The target is the FAM136A protein from commelinids: MDPSGAMEERVVTERIRRKLEEVNAAAQQQLAGVQDHVNFTMQQAYFKCAYECFDRRRNQEGINNCVENCSVPVLTANNLVENEMARFQERLNRSLMVCQDKFEAAKLQKMKTDATQELESCVNRSIDDSIRVLPHVVEQIKSSLKMN

The starting design was a 94-residue minibinder: SIFARLMKPAKEALARKGKAAKARQKAARKEVKSGKGGPKAAKNYLKELEEASAFKQFEKFLKMILIMIELIRFGDDETDEEKEEKARERFAKV

Nothing here rests on a binding experiment; the structures and outcomes are all predictions.

The binder laid its third helix along a helical face of the target. Binder Phe55, Phe58, Leu62, Ile65, Leu66 and Ile69 met a largely hydrophobic strip that included target Ile16, Leu20, Val23, Ala27, Leu31, Met85, Phe88 and Leu96. The binder's first helix added salt bridges to target Glu68, Glu82 and Glu90, and its second reached target Gln43 and Phe47. All mutations were in the binder, each made on the running best.

## Step 1: Gly75→Val

With Gly75→Val, binding was expected to stay level with the starting design. Neither residue made a lasting contact with the target from this loop position. A backbone hydrogen bond appeared between binder Lys33 and target Asn64, without evident benefit, and the start remained the running best.

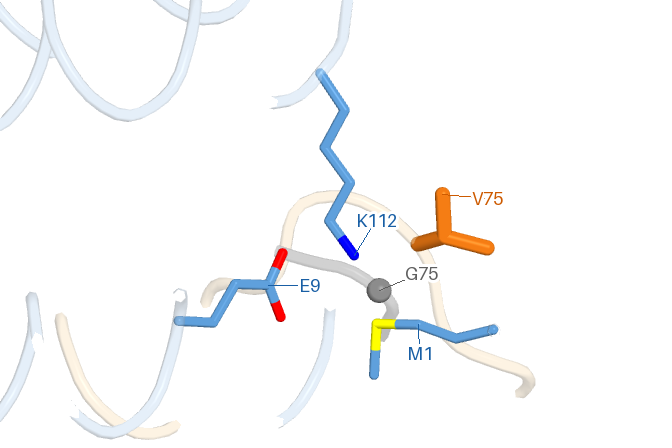
Gly75→Val with target Met1, Glu9 and Lys112; in close-ups the old side chain is gray, the new one orange and target residues blue. The close-ups each come from a single predicted structure, whose polar contacts are dashed; the text counts only contacts that most of the models share.

## Step 2: Phe58→Ile

Per the model, Phe58→Ile probably impaired recognition of the target. The ring had lain against target Ala27, Met85, Phe88 and Gln89, whereas isoleucine reached only Leu31 and Met85. Binder Ile69 also lost target Ile16. A shorter, β-branched side chain presumably filled this pocket poorly, and Phe58 stayed.

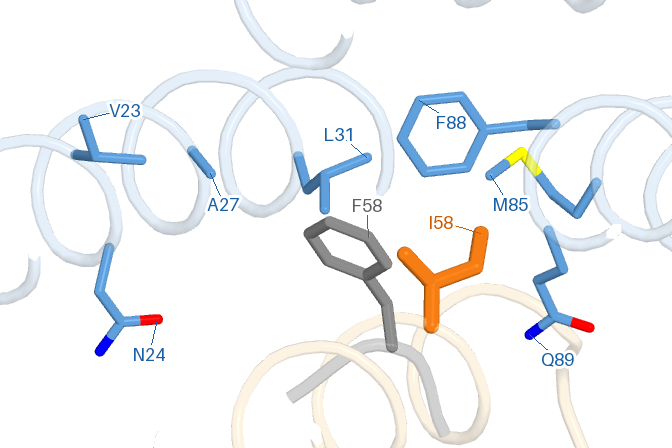
Phe58→Ile among target Ala27, Leu31, Met85, Phe88 and Gln89.

## Step 3: Phe74→Tyr

Phe74→Tyr was predicted to be affinity-neutral. At the end of the third helix, phenylalanine had rested on target Glu9. Tyrosine kept that contact and added hydrogen bonds to the Glu9 backbone and target Thr13, which may only have replaced bonds to water. It was not kept.

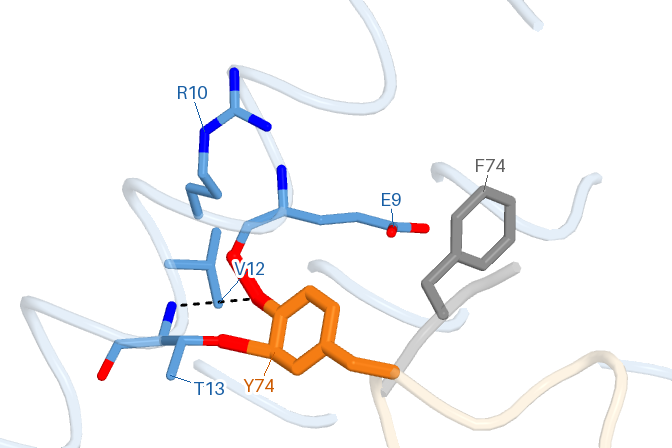
Phe74→Tyr with target Glu9, Val12 and Thr13, the old binder superposed on the new pose.

## Step 4: Phe58→Leu

With Phe58→Leu in place, computed binding stayed level. Leucine gave up target Ala27 but held Met85, Phe88 and Gln89, the last two of which isoleucine had lost. The difference between these isomers suggested that shape mattered here more than aromaticity. The running best was unchanged.

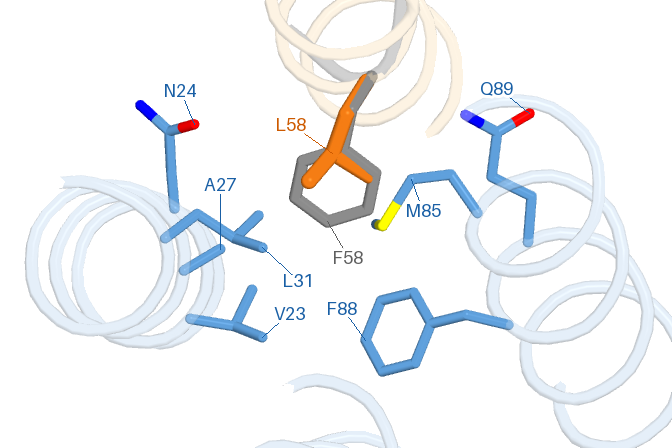
Phe58→Leu among target Ala27, Met85, Phe88 and Gln89.

## Step 5: Ile2→Arg + Gly75→Leu

Once Ile2→Arg + Gly75→Leu was introduced, binding was expected to decrease. Ile2 had only grazed target Gln100; arginine formed a salt bridge with target Glu104 but sat near the like charge of Lys107. Leu75 found no stable partner.

Binder Asp76 gained a bridge to target Lys107, while binder Met7 and Lys11 lost target Asn93 and Glu90, respectively. The first helix may have been unsettled, though neither mutation was tested alone. Both were dropped.

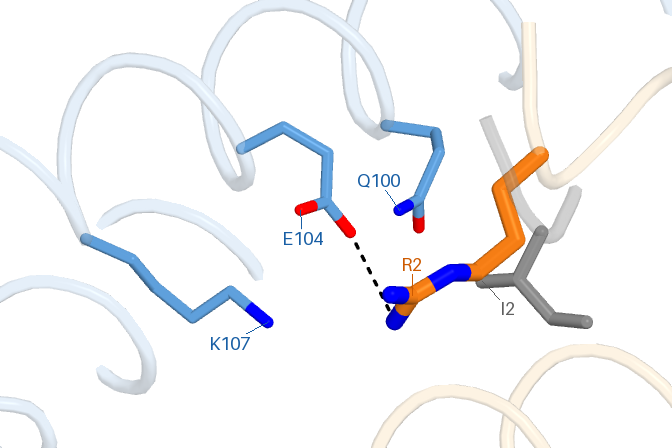
Ile2→Arg with target Gln100, Glu104 and Lys107.

## Step 6: Ile2→Glu + Phe55→Tyr

In the model, Ile2→Glu + Phe55→Tyr probably left recognition intact. Glu2 came close to another acid, target Glu104. Tyr55 kept the ring's contacts with target Leu31 and Gln35, lost Val81 and hydrogen-bonded to the Gln35 backbone, while binder Glu70 paired with target Arg17. Gains and losses may have cancelled, and the pair was not retained.

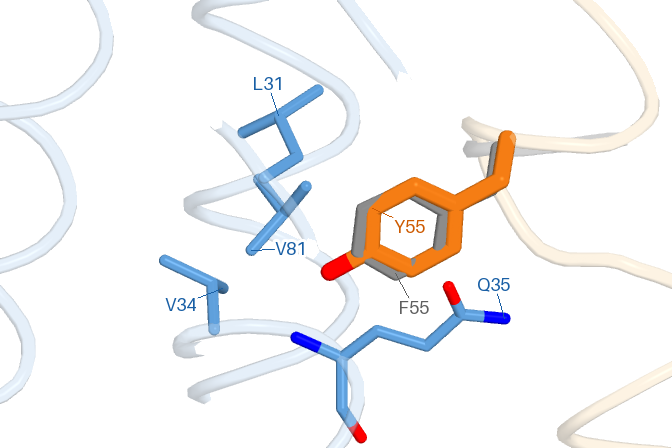
Phe55→Tyr with target Leu31, Val34, Gln35 and Val81.

## Step 7: Phe74→Met

The prediction for Phe74→Met was affinity-neutral. Methionine lost the ring's contact with target Glu9 and settled on nothing else, which suggested that this contact was worth little. Phe74 remained.

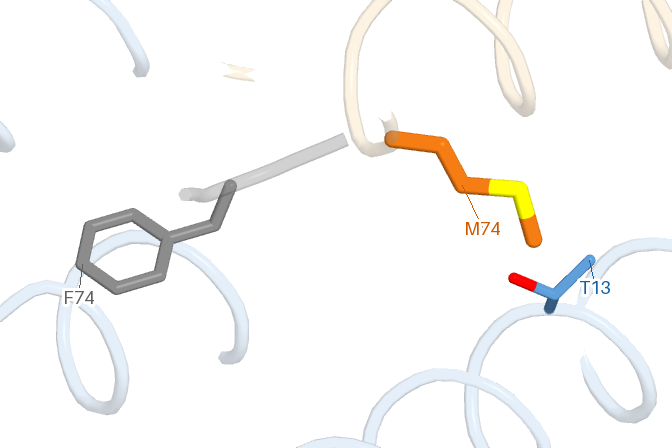
Phe74→Met with target Thr13, the old binder superposed on the new pose.

## Step 8: Phe74→Leu

With Phe74→Leu, modelled binding again held level. Leucine left target Glu9 and merely brushed Lys112, while binder Arg73 picked up Glu9 through packing and a backbone hydrogen bond. Position 74 looked tolerant, and the running best stood.

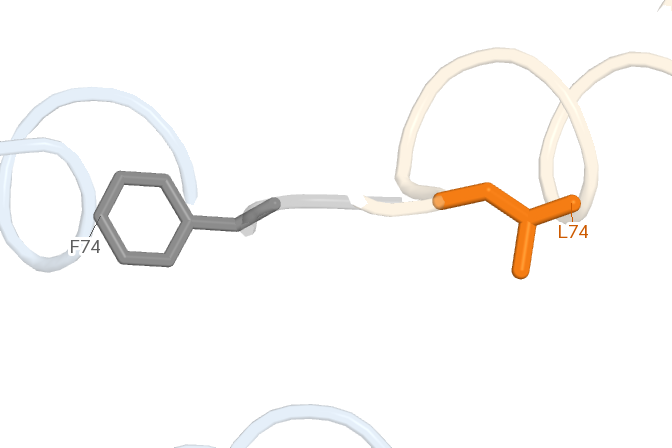
Phe74→Leu, the old binder superposed on the new pose, with no target residue near enough to draw.

## Step 9: Phe58→Lys

For the Phe58→Lys variant, binding was expected to decrease sharply. The binder could not be placed reliably on the target, so there were no new contacts to read. The likely cause was the cost of burying a charge beside target Ala27, Met85 and Phe88. The mutation was discarded.

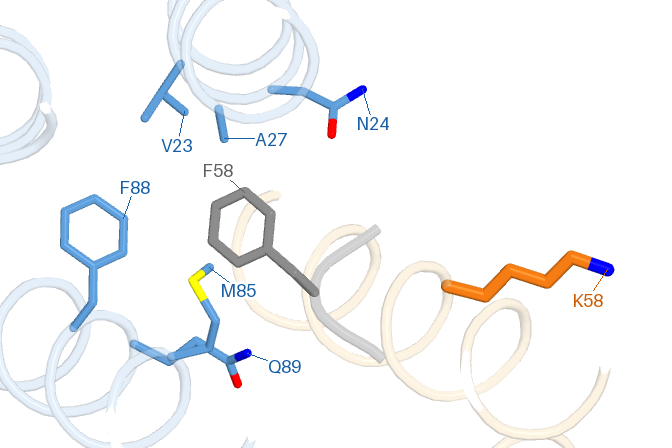
Phe58→Lys overlaid on the earlier pose, with target Ala27, Met85, Phe88 and Gln89.

## Step 10: Phe55→Leu

Per the model, Phe55→Leu probably enhanced recognition. Early in the third helix, phenylalanine had spanned target Leu31, Gln35 and Val81; leucine instead settled against Ala27, Gln28 and Leu31. The smaller aliphatic group may have fitted that helical surface better than either aromatic ring. Binder Lys33 and Ser34 also gained backbone hydrogen bonds to target Asn64, although those had appeared in neutral steps too. This became the running best.

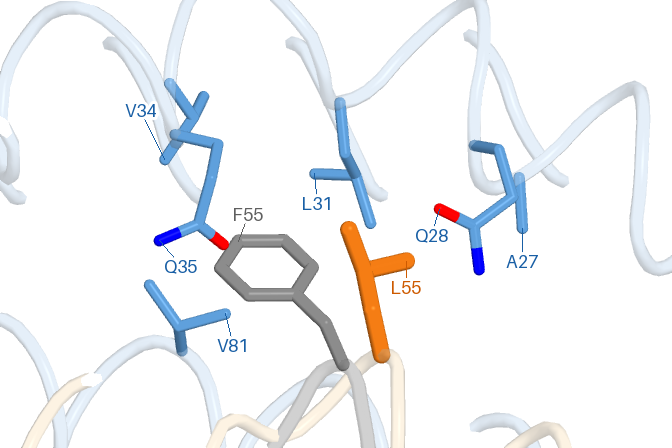
Phe55→Leu with target Ala27, Gln28, Leu31, Gln35 and Val81.

## Step 11: Glu59→Asn

On the Leu55 background, Glu59→Asn was computed to be affinity-neutral. Both side chains only skimmed target Asn24 from the third helix, so the charge apparently contributed little. Glu59 stayed.

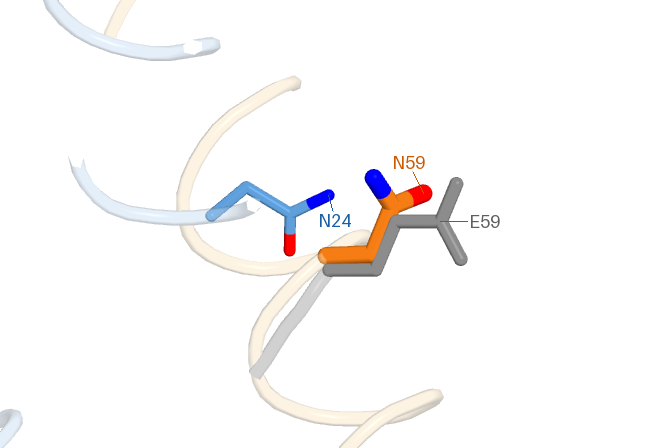
Glu59→Asn beside target Asn24.

## Step 12: Ile65→Val

With Ile65→Val in place, predicted binding stayed level. Valine touched target Leu20 and Leu96 from the middle of the third helix, just as isoleucine had. One carbon seemed dispensable, but the mutation was not carried forward.

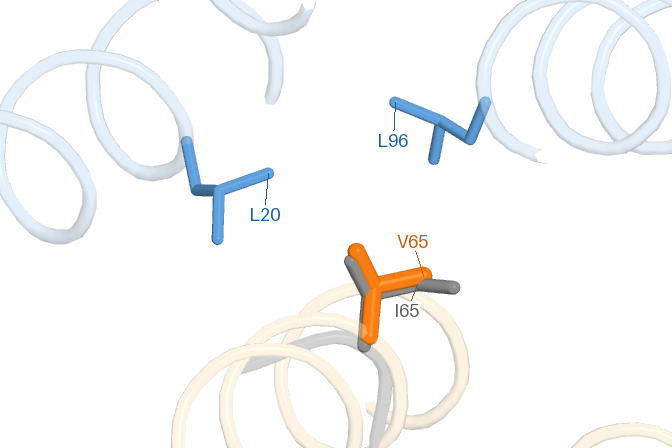
Ile65→Val with target Leu20 and Leu96.

## Step 13: Lys11→Asn + Val32→Asn

Once Lys11→Asn + Val32→Asn was made, binding was expected to fall below the running best. Both positions lay in the first helix. Lys11 lost its salt bridge to target Glu90, and Val32 traded packing against target Glu68 for glancing contacts with Asn64, Asn65 and Glu68. Binder Leu46 and Glu50 also let go of target Tyr46 and Asn39. Either mutation could have been responsible, and neither was kept.

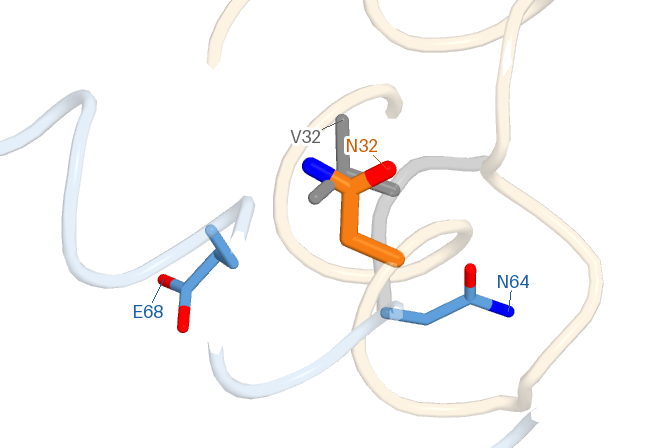
Val32→Asn with target Asn64 and Glu68, the old binder superposed on the new pose.

## Step 14: Phe58→Met

According to the model, Phe58→Met probably impaired recognition severely. Methionine held target Met85, Phe88 and Gln89 but missed Val23 and Ala27, both of which the ring now reached. Binder Ala42 and Glu50 also lost target Tyr46 and Asn39.

Leucine had made the same pocket contacts without penalty, so those did not explain the drop. Methionine's flexibility or the new Leu55 background may have mattered. Phe58 was retained.

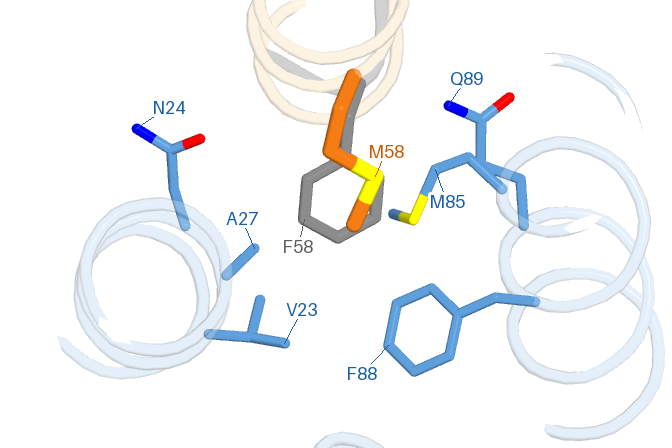
Phe58→Met among target Val23, Ala27, Met85, Phe88 and Gln89.

## Step 15: Lys33→Leu

Lys33→Leu was predicted to be affinity-enhancing. Near the end of the first helix, lysine had leaned on target Glu68 and made a backbone hydrogen bond to Asn64. Leucine lay instead against target Tyr46 and Phe47, and binder Arg29 moved onto Tyr46 too, giving up its salt bridge to Glu68. Binder Ser1 and Ile2 gained contact with target Gln100.

Covering the aromatic patch plausibly repaid more than the lost polar contacts had provided. Leu33 joined Leu55 in the running best.

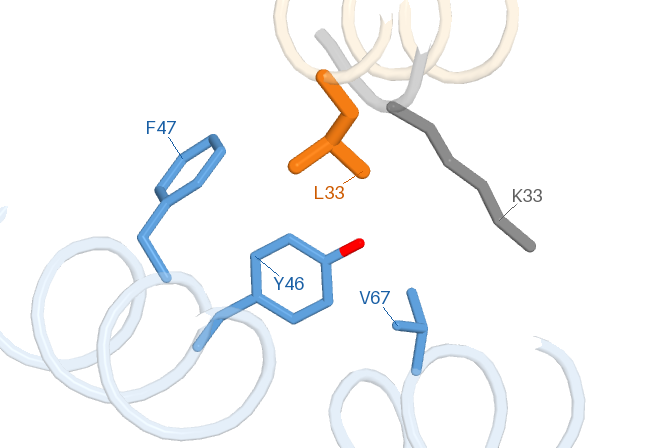
Lys33→Leu with target Tyr46, Phe47 and Val67, the old binder superposed on the new pose.

## Step 16: Phe3→Trp + Arg73→Asn

With Phe3→Trp + Arg73→Asn in place, modelled binding rose. At the start of the first helix, tryptophan preserved the packing against target Leu96, Met97 and Gln100 and added a hydrogen bond to Asn93, something an indole can donate and a phenyl ring cannot.

Late in the third helix, Arg73 had engaged target Glu9, Val12, Thr13 and Leu119. The shorter asparagine kept Leu119, met Phe103 and hydrogen-bonded to Gln100, which binder Ser1 and Ile2 released. Binder Glu70 also gained a salt bridge to target Arg17. The credit could not be divided, and both mutations entered the running best.

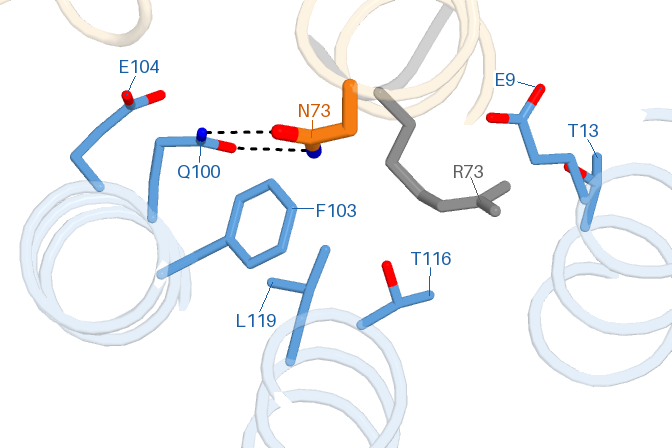
Arg73→Asn with target Glu9, Thr13, Gln100, Phe103 and Leu119.

## Step 17: Glu78→Leu

After Glu78→Leu, binding was expected to stay level with the running best. This loop residue had no persistent target contact in either form. Binder Asp76 gained a salt bridge to target Lys112 while binder Phe61 lost target Asn93, and the mutation was left out.

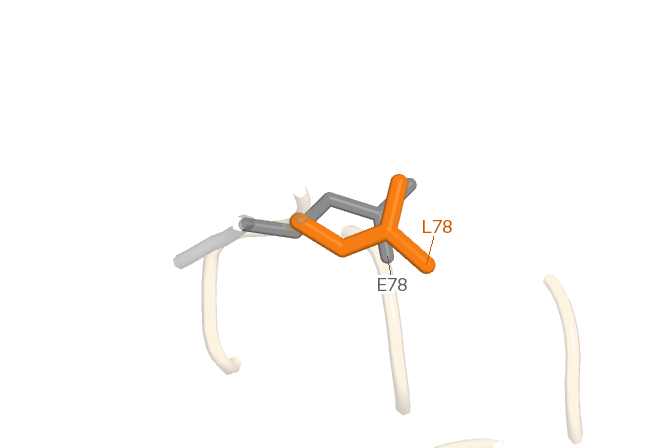
Glu78→Leu, with no target residue near enough to draw.

## What the predictions favored

The best design overall came from step 16 and carried Phe3→Trp + Lys33→Leu + Phe55→Leu + Arg73→Asn. It was predicted to bind far better than the start, with a confidently modelled interface.

Its sequence was: SIWARLMKPAKEALARKGKAAKARQKAARKEVLSGKGGPKAAKNYLKELEEASALKQFEKFLKMILIMIELINFGDDETDEEKEEKARERFAKV

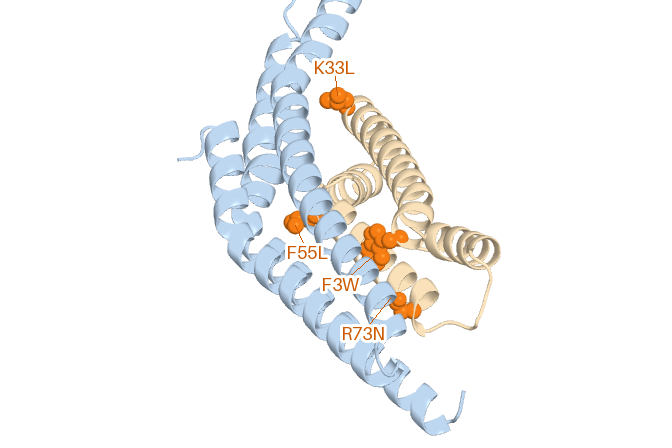
The whole final complex, with the target pale blue, the binder pale orange and side chains that differ from the start as orange spheres.

The predictions favored a hydrophobic third helix centered on binder Phe58, whose ring reached from target Val23 and Ala27 across to Met85 and Phe88. Leucine was preferred to an aromatic at binder position 55, and isoleucine or valine served at 65. Binder Leu62, Leu66 and Ile69 continued the strip but were never varied.

Around that core, they favored leucine at binder position 33, against target Phe47, and Trp3 together with Asn73, hydrogen-bonded to target Asn93 and Gln100. The mutations tried singly at binder positions 59, 74, 75 and 78 made little computed difference, even when they added hydrogen bonds.

The changes to avoid, on these predictions, were lysine or methionine at position 58, less severely isoleucine there, and the two double mutations that cost binder Lys11 its salt bridge to target Glu90.